The target was the peptidoglycan-associated lipoprotein Pal from Gammaproteobacteria.

Target sequence: MIYFDFDQSTIRAEFREVLNGHAAYLAQNPGARIVLEGHADERGTREYNMALGERRGNSVSRYLVVQGVSVDAIEVVSFGEERPVNEGHDEASWSENRRVEIRYVTYQ

Starting minibinder: DSERAELEAIQEILSAIFKILSVPSREARREMLAAERRAKRRGTSSAEVVRLRRARRSLRDRKEVLADLIELVEKRIRQ

The two are predicted to dock like this:
């Protein structure tokens, strides 16, 4: 998972190595496809958080494309605030929800 | 005030359009992947695949713009 600061869609430097690993794998496996699932914590409107989740996924997508991944291998989906991993109402809970999940998919 | 109410109405419209695009975006991706599988079975490149990739990229680009606009409107509302 890739985590974000409050109200930010900027990729923190600590996740660049993880993303570079995914980029290398995708470049070596041209049939591989991923879905980037964007999430936000509960603060703000549901509409705003749907867009924020999309922007977080787009930021990860753009990073991977810069690293050589085909845009056709990547799909971005936002769940906004609708799928929290932690339903608490404090920073510890919110920090876990500000995330992009990377899901590998196979189509036959 | 009047400006805030207008901005909230604009955001509601943009968000509705953004949600509406989710269905055709998923469908375009499914069609693209299905065309890729057909081309792989034939062992050839396909104009159908190229066309479907372009169509899917177009929908993705529109969703990206809408997401950015919704953010800009929200930031203005919060001022």
């Amino acid at each position: 998972m890739i985590y974000f600061d409050f109200d930010q869609s900027t990729i923190r430097a600590e996740f660049r190595e993880v993303l570079n690993g995914h980029a290398a794998y995708l470049a070596q496996n041209p049939g591989a496809r991923i879905v980037l699932e964007g999430h936000a914590d509960e603060r703000g409107t549901r509409e705003y958080n749907m867009a924020l989740g999309e922007r977080r996924g787009n930021s990860v997508s753009r990073y991977l494309v810069v690293q050589g991944v085909s845009v056709d291998a990547i799909e971005v989906v936002s769940f906004g605030e609708e799928r929290p991993v932690n339903e608490g109402h404090d920073e510890a809970s919110w920090s876990e929800n500000r995330r992009v999940e990377i899901r590998y998919v196979t189509y036959q | 005030d009047s400006e805030r109410a207008e901005l909230e109405a604009i955001q509601e419209i943009l968000s509705a359009i953004f949600k509406i695009l989710s269905v055709p975006s998923r469908e375009a991706r499914r069609e693209m992947l299905a065309a890729e599988r057909r081309a792989k079975r034939r062992g050839t490149s396909s104009a159908e695949v190229v066309r479907l990739r372009r169509a899917r990229r177009s929908l993705r680009d529109r969703k990206e713009v809408l997401a950015d606009l919704i953010e800009l409107v929200e930031k203005r509302i919060r001022q």

All structures and binding outcomes described here were predicted computationally, and none was measured.

## Step 1

In the binder's second helix, Arg53 to Lys and Arg60 to Leu were together expected to hurt binding. Neither this variant nor the starting design could be placed reliably on Pal, so contacts offered no explanation. The starting design remained the incumbent.

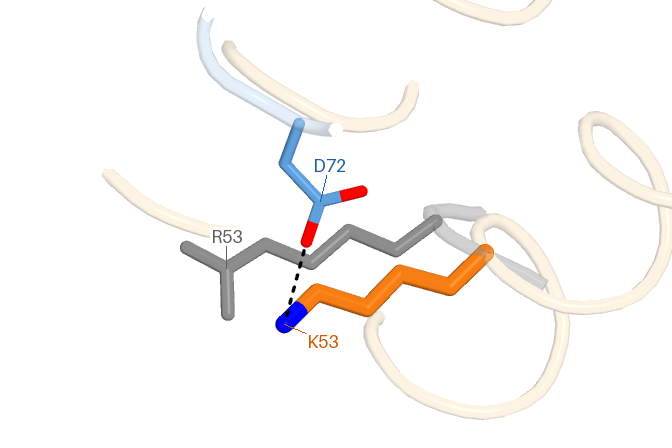
Arg53 to Lys near target Asp72, with the old side chain in gray, the new one in orange and the target residue in blue. These views use one predicted model apiece and draw its polar contacts as dashes; the description keeps to bonds found in a majority of the models.

## Step 2

Computed binding went down with Leu33 to Glu in the first helix and Glu71 to Arg in the second. The binder still had no well-defined position from which to read a cause, and both mutations were dropped.

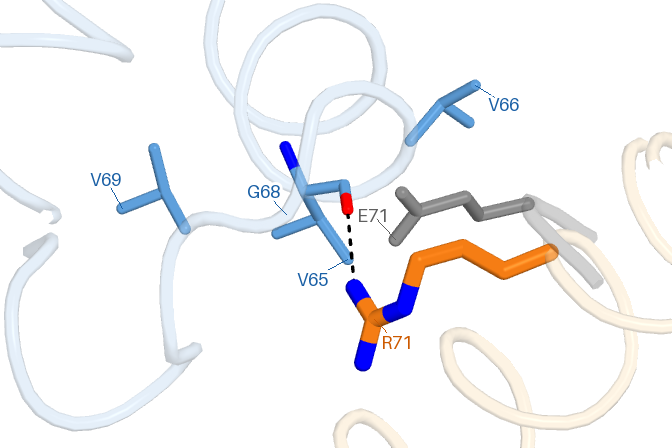
Glu71 to Arg near target Val65, Val66 and Val69, with the old binder laid onto the new pose.

## Step 3

Arg29 to Phe and Glu74 to Asp were predicted to be highly advantageous, and the variant became the incumbent. The binder now had a defined position on Pal. Phe29 in its first helix lay against target Glu75, and Asp74 in its second against target Tyr48. An aromatic ring may have covered the strand around Glu75 better than a flexible, charged arginine, but neither mutation was tested alone.

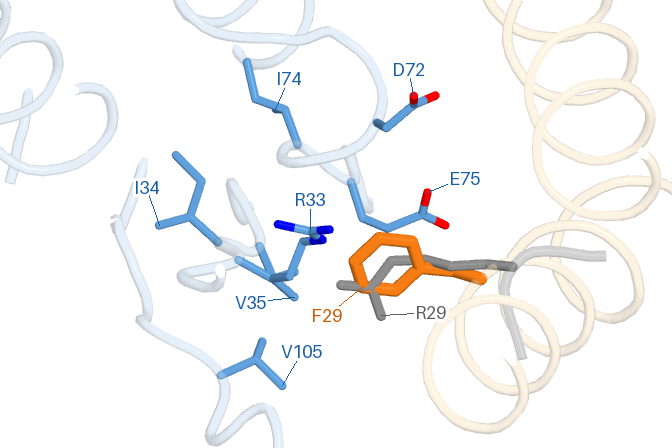
Arg29 to Phe, with target Arg33, Val35, Glu75 and Val105.

## Step 4

Ser15 to Thr and Ala67 to Arg were expected to reduce affinity and were not kept. Thr15 added target Met50 to the serine's contact with Glu47, while Arg67 met the same target helix residues as alanine: Ala51, Glu54 and Arg55. Elsewhere, the binder lost contact with target Val71 and Asn58. A long, positive side chain beside Arg55 may have unsettled the binder's second helix.

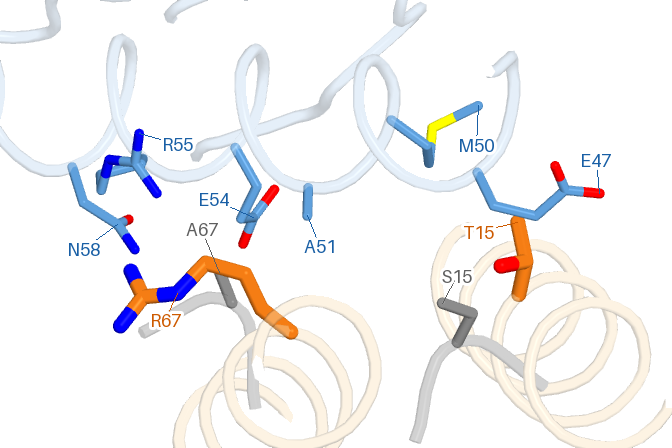
Ala67 to Arg and Ser15 to Thr, with target Glu47, Met50, Ala51, Glu54 and Arg55.

## Step 5

Arg53 to Lys, now paired with Asp68 to Ile, was computed to be strongly unfavorable. Lys53 escaped the arginine's closeness to the like-charged target Arg33, but lost its salt bridge to target Asp72. Binder residue 68 only grazed target Arg55 in either form. The lost bridge or a poorly buried isoleucine could have been responsible, and the incumbent stayed.

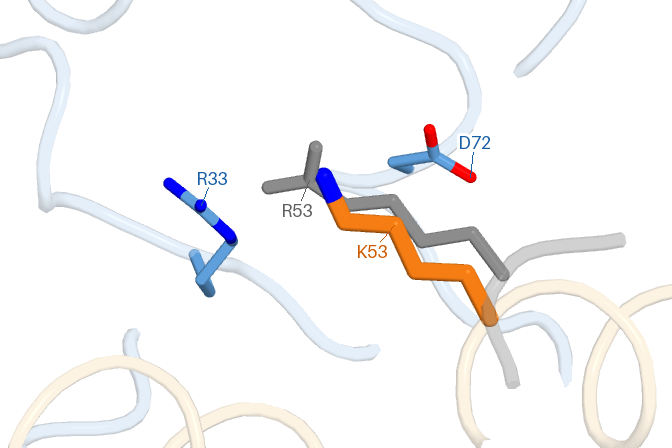
Arg53 to Lys, with target Arg33 and Asp72.

## Step 6

With Glu12 to Arg and Ala67 to Val, computed binding went up, and both were carried forward. Glu12 had lacked a steady partner, whereas Arg12 reached target Glu47, putting positive charge near an acid. Val67 kept alanine's contacts with target Ala51, Glu54 and Arg55, plausibly filling the space without arginine's length or charge. Binder Gln11 and Lys19 also gained contacts with target Glu47 and Met50, respectively, and binder Ser25 gained a hydrogen bond to target Glu75, although contacts with target Val71 disappeared.

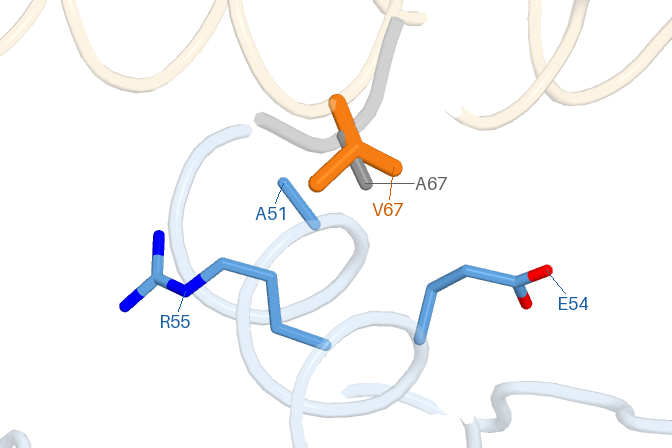
Ala67 to Val, with target Ala51, Glu54 and Arg55.

## Step 7

Met32 to Lys and Arg56 to Trp were predicted to be tolerated, with no gain to displace the incumbent. Arg56 had hydrogen-bonded to the backbone of target Asp72 and Ile74 and formed a salt bridge with Glu75. Trp56 instead lay against Val71 and Asp72 and hydrogen-bonded to Glu75. Lys32, replacing a marginal contact, bonded to the Asp72 backbone but approached the positive target Arg33. These exchanges apparently balanced out.

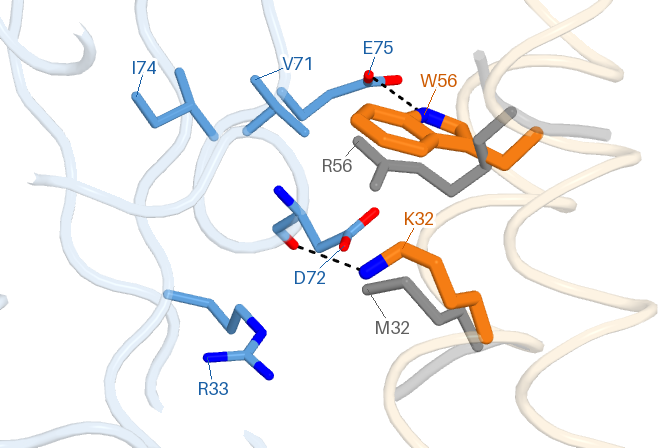
Arg56 to Trp and Met32 to Lys, with target Arg33, Val71, Asp72, Ile74 and Glu75.

## Step 8

Ala5 to Glu and Ser25 to Thr were expected to hurt and were discarded. Binder position 5 had no lasting target contact before or after. Thr25 lost the serine's hydrogen bond to target Glu75, perhaps because its extra methyl group turned the hydroxyl away.

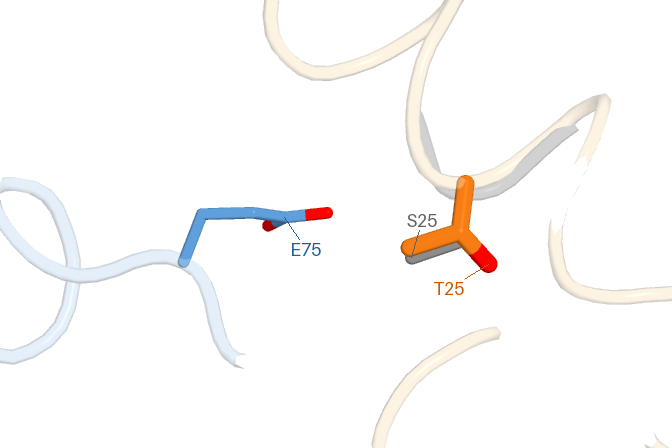
Ser25 to Thr beside target Glu75.

## Step 9

Computed binding fell sharply with Gln11 to Phe and Arg37 to Met, leaving the incumbent in place. Phe11 traded target Glu47 for Tyr48, while Met37 gave up target Tyr107 and only brushed Gln108. Binder Arg12, Lys19 and Ser25 also lost interactions, suggesting that the first helix had shifted.

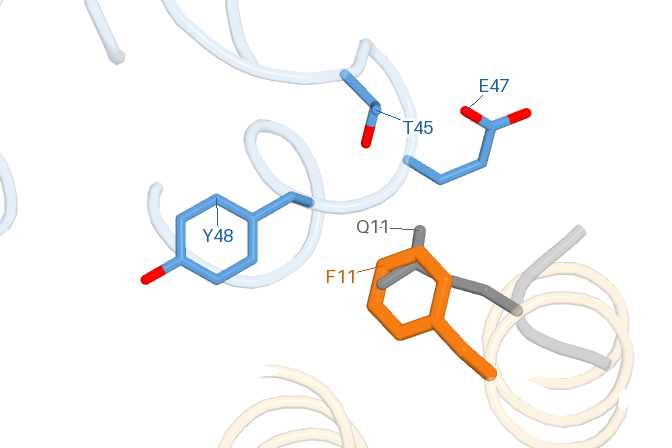
Gln11 to Phe, with target Thr45, Glu47 and Tyr48.

## Step 10

Phe29 to Asn and Arg56 to Asn were computed to be unfavorable and were set aside. Phe29 had covered target Val35, Glu75 and Val105. The small, polar Asn29 hydrogen-bonded to Glu75 but left the valines. Asn56 made no steady contact, probably being too short to replace arginine's bonds. A new salt bridge from binder Arg26 to target Glu75 apparently did not compensate.

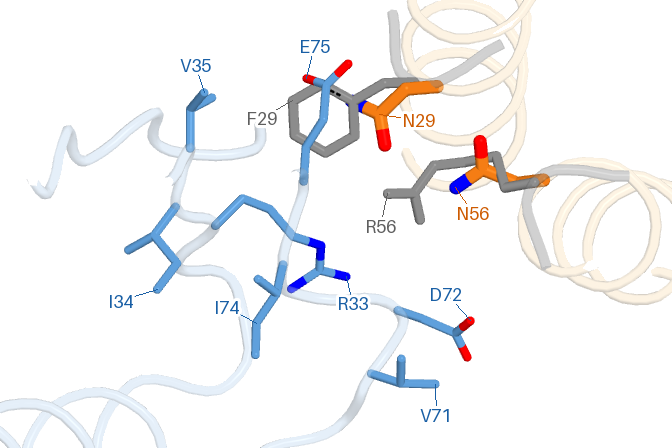
Phe29 to Asn and Arg56 to Asn, with target Val35, Asp72, Ile74 and Glu75.

## Step 11

Combining Ser25 to Thr with Arg56 to Gln was expected to reduce affinity, so neither was adopted. Both new residues only skimmed target Glu75, where their predecessors had made a hydrogen bond and a salt bridge. Arginine's bonds to the target backbone were gone too. Polarity alone seemed insufficient without suitable reach and geometry.

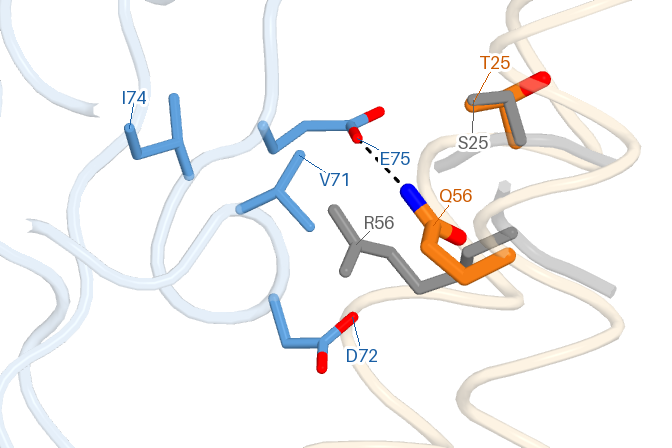
Arg56 to Gln and Ser25 to Thr, with target Asp72, Ile74 and Glu75.

## Step 12

Phe29 to Tyr and Arg57 to Ile were predicted to be severely damaging, and the incumbent held. The variant could not be placed with confidence. Isoleucine could not reproduce Arg57's salt bridge to target Asp72, and tyrosine's hydroxyl may have fitted poorly near target Val35 and Val105.

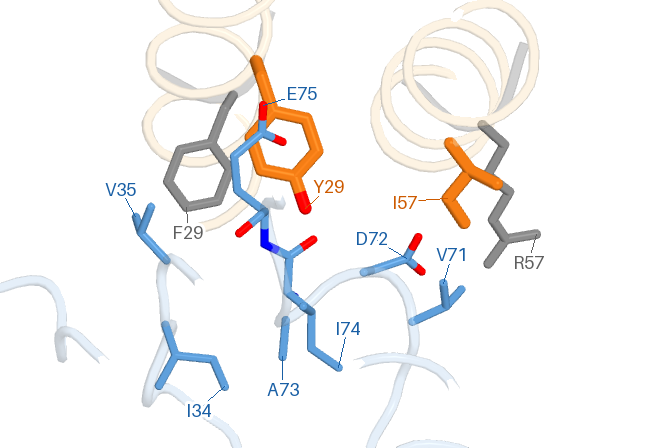
Phe29 to Tyr and Arg57 to Ile, laid onto the incumbent's pose near target Val35, Asp72 and Glu75.

## Step 13

Phe29 to Leu and Lys63 to Pro sent computed binding far down and were rejected. No reliable binding mode remained. Proline removed the charge that had paired with target Glu54 and probably distorted the binder's second helix, since it cannot donate a backbone hydrogen bond. Losing the ring at binder position 29 may have added to the cost.

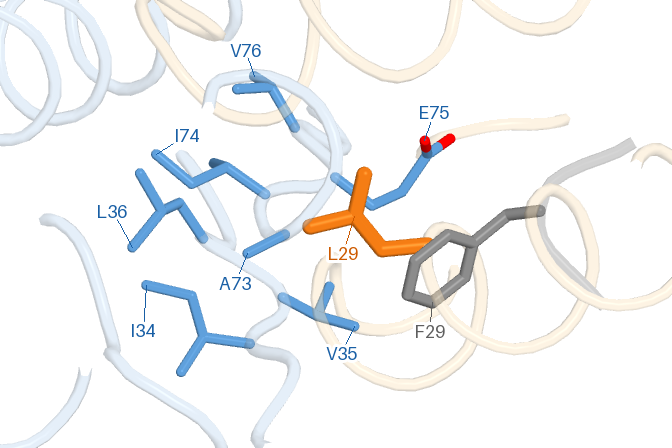
Phe29 to Leu, laid onto the incumbent's pose near target Val35, Ile74 and Glu75.

## Step 14

Arg12 to Tyr and Glu64 to Met left computed binding about level, and the incumbent was retained. Tyr12 had only a faint contact with target Glu47, which arginine had rested against. Met64 settled against target Arg55 and Asn58, where glutamate had hardly reached Asn58. That gain may have offset the loss.

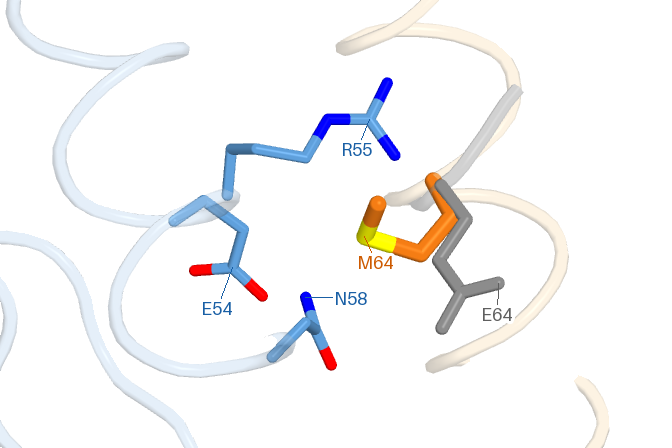
Glu64 to Met, with target Glu54, Arg55 and Asn58.

## Step 15

Glu64 to Ile and Ile70 to Gly were expected to reduce affinity greatly and were dropped. The binder's placement became uncertain. Glu64 had been peripheral, but Ile70 had rested on target Ala51. Glycine removed that nonpolar side chain and may have loosened the helix, though its effect was not isolated.

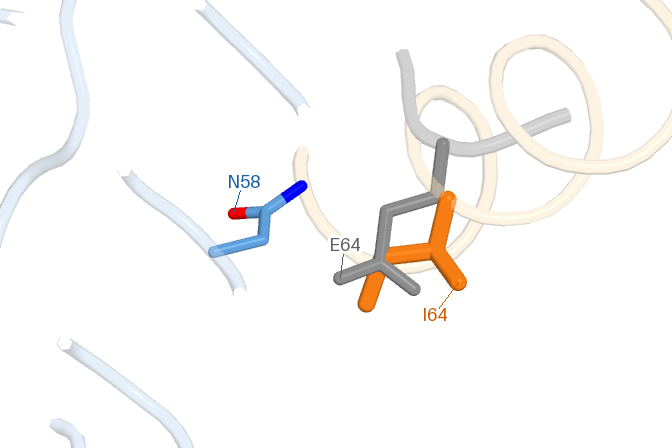
Glu64 to Ile near target Asn58.

## Step 16

Arg12 to Ala and Phe18 to Val were computed to be very unfavorable, and neither was kept. Ala12 no longer reached target Glu47, and Val18 lost the ring's contacts with target Met50 and Glu54. Both replacements were probably too short to span the gap to the target helix.

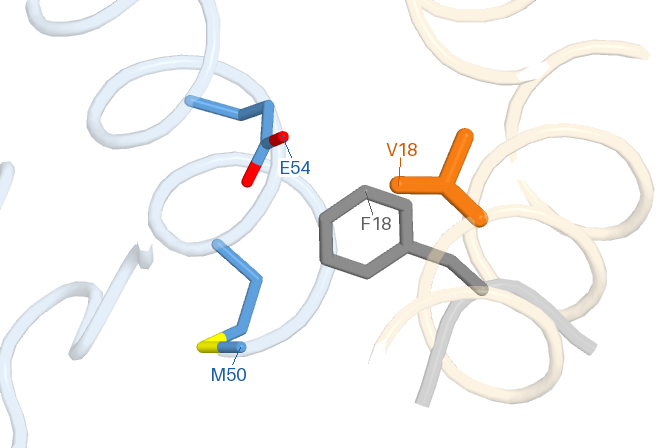
Phe18 to Val, with target Met50 and Glu54.

## Step 17

Phe29 to Tyr with Glu36 to Ser was expected to hurt badly, so the incumbent stood. Tyr29 kept target Glu75 but exchanged Val35 and Val105 for Asp72 and Tyr107, hydrogen-bonding to the Asp72 backbone. Binder Arg56 lost its own bond to that backbone, and Ser36 lost glutamate's salt bridge to target Arg33. The hydroxyl may have drawn the ring off the nonpolar patch.

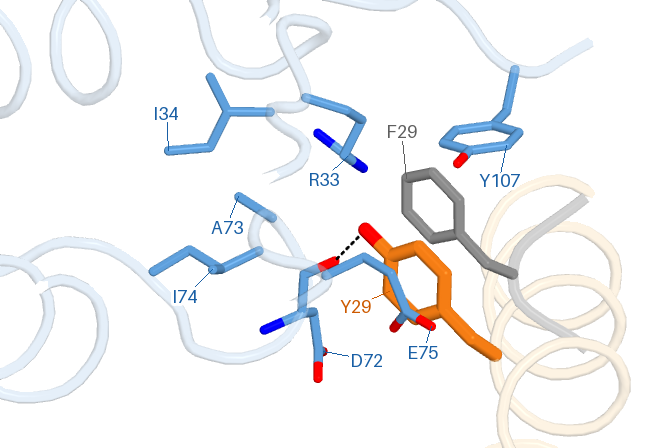
Phe29 to Tyr, with target Arg33, Asp72, Glu75 and Tyr107.

## Step 18

Phe29 to Leu and Leu33 to Thr were predicted to be damaging and were not carried forward. Leu29 left target Val35, Glu75 and Val105 for target Arg33. Binder Thr33 kept leucine's contact with that arginine, added a hydrogen bond to it and reached target Tyr107. These additions apparently did not make up for the missing ring.

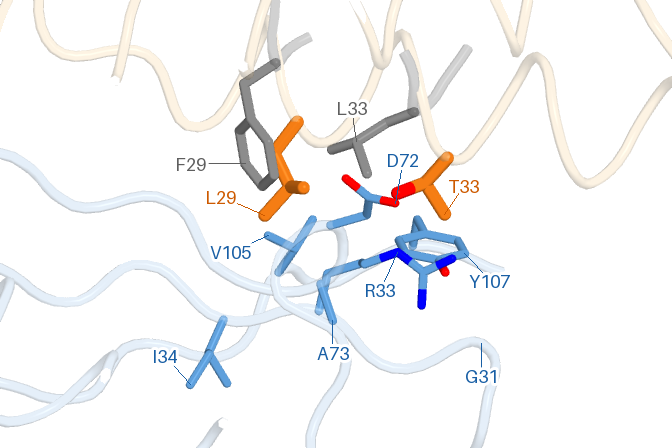
Phe29 to Leu and Leu33 to Thr, with target Arg33, Val105 and Tyr107.

## The final design and what the predictions favored

The best design came from step 6 and carried Glu12 to Arg, Arg29 to Phe, Ala67 to Val and Glu74 to Asp. Its computed binding was far better than that of the start, and its interface was predicted with confidence.

Final sequence: DSERAELEAIQRILSAIFKILSVPSREAFREMLAAERRAKRRGTSSAEVVRLRRARRSLRDRKEVLVDLIELVDKRIRQ

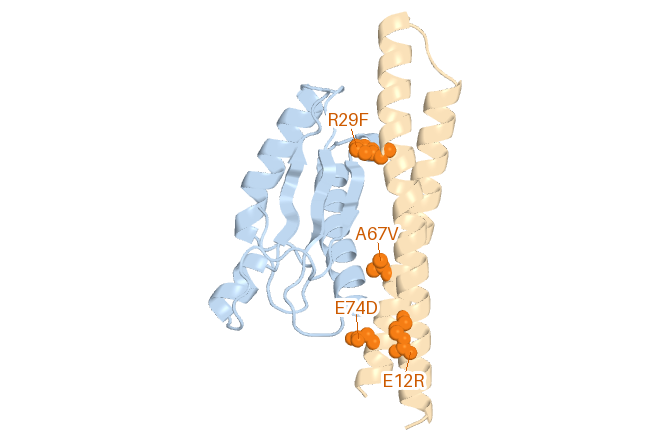
The final complex, with Pal in pale blue, the binder in pale orange and side chains that differ from the start as orange spheres.

The predictions favored nonpolar cover for two parts of Pal. Around the target's strands, binder Phe29 lay over Val35, Glu75 and Val105, and every variant with Asn, Leu or Tyr there fared worse, although each carried another mutation. On the target helix, Met50 and Glu54 took the ring of binder Phe18, while Ala51 took the branched side chains of binder Val67 and Ile70.

Around these patches, the predictions favored complementary charges and well-placed hydrogen bonds. Target Asp72 paired with binder Arg53 and Arg57, and target Glu75 with binder Ser25 and a long donor at position 56, either Arg or, alongside Lys32, Trp. Binder Glu36, Lys63, Glu71 and Arg78 formed salt bridges with target Arg33, Glu54, Arg55 and Asp7, respectively. Binder Gln11 and Arg37 met target Glu47 and Tyr107, while binder positions 12 and 64 allowed some variation. The predictions argued against shrinking the central nonpolar residues, giving up polar bonds to target Asp72 and Glu75, and putting proline or glycine on the binding face of the second helix.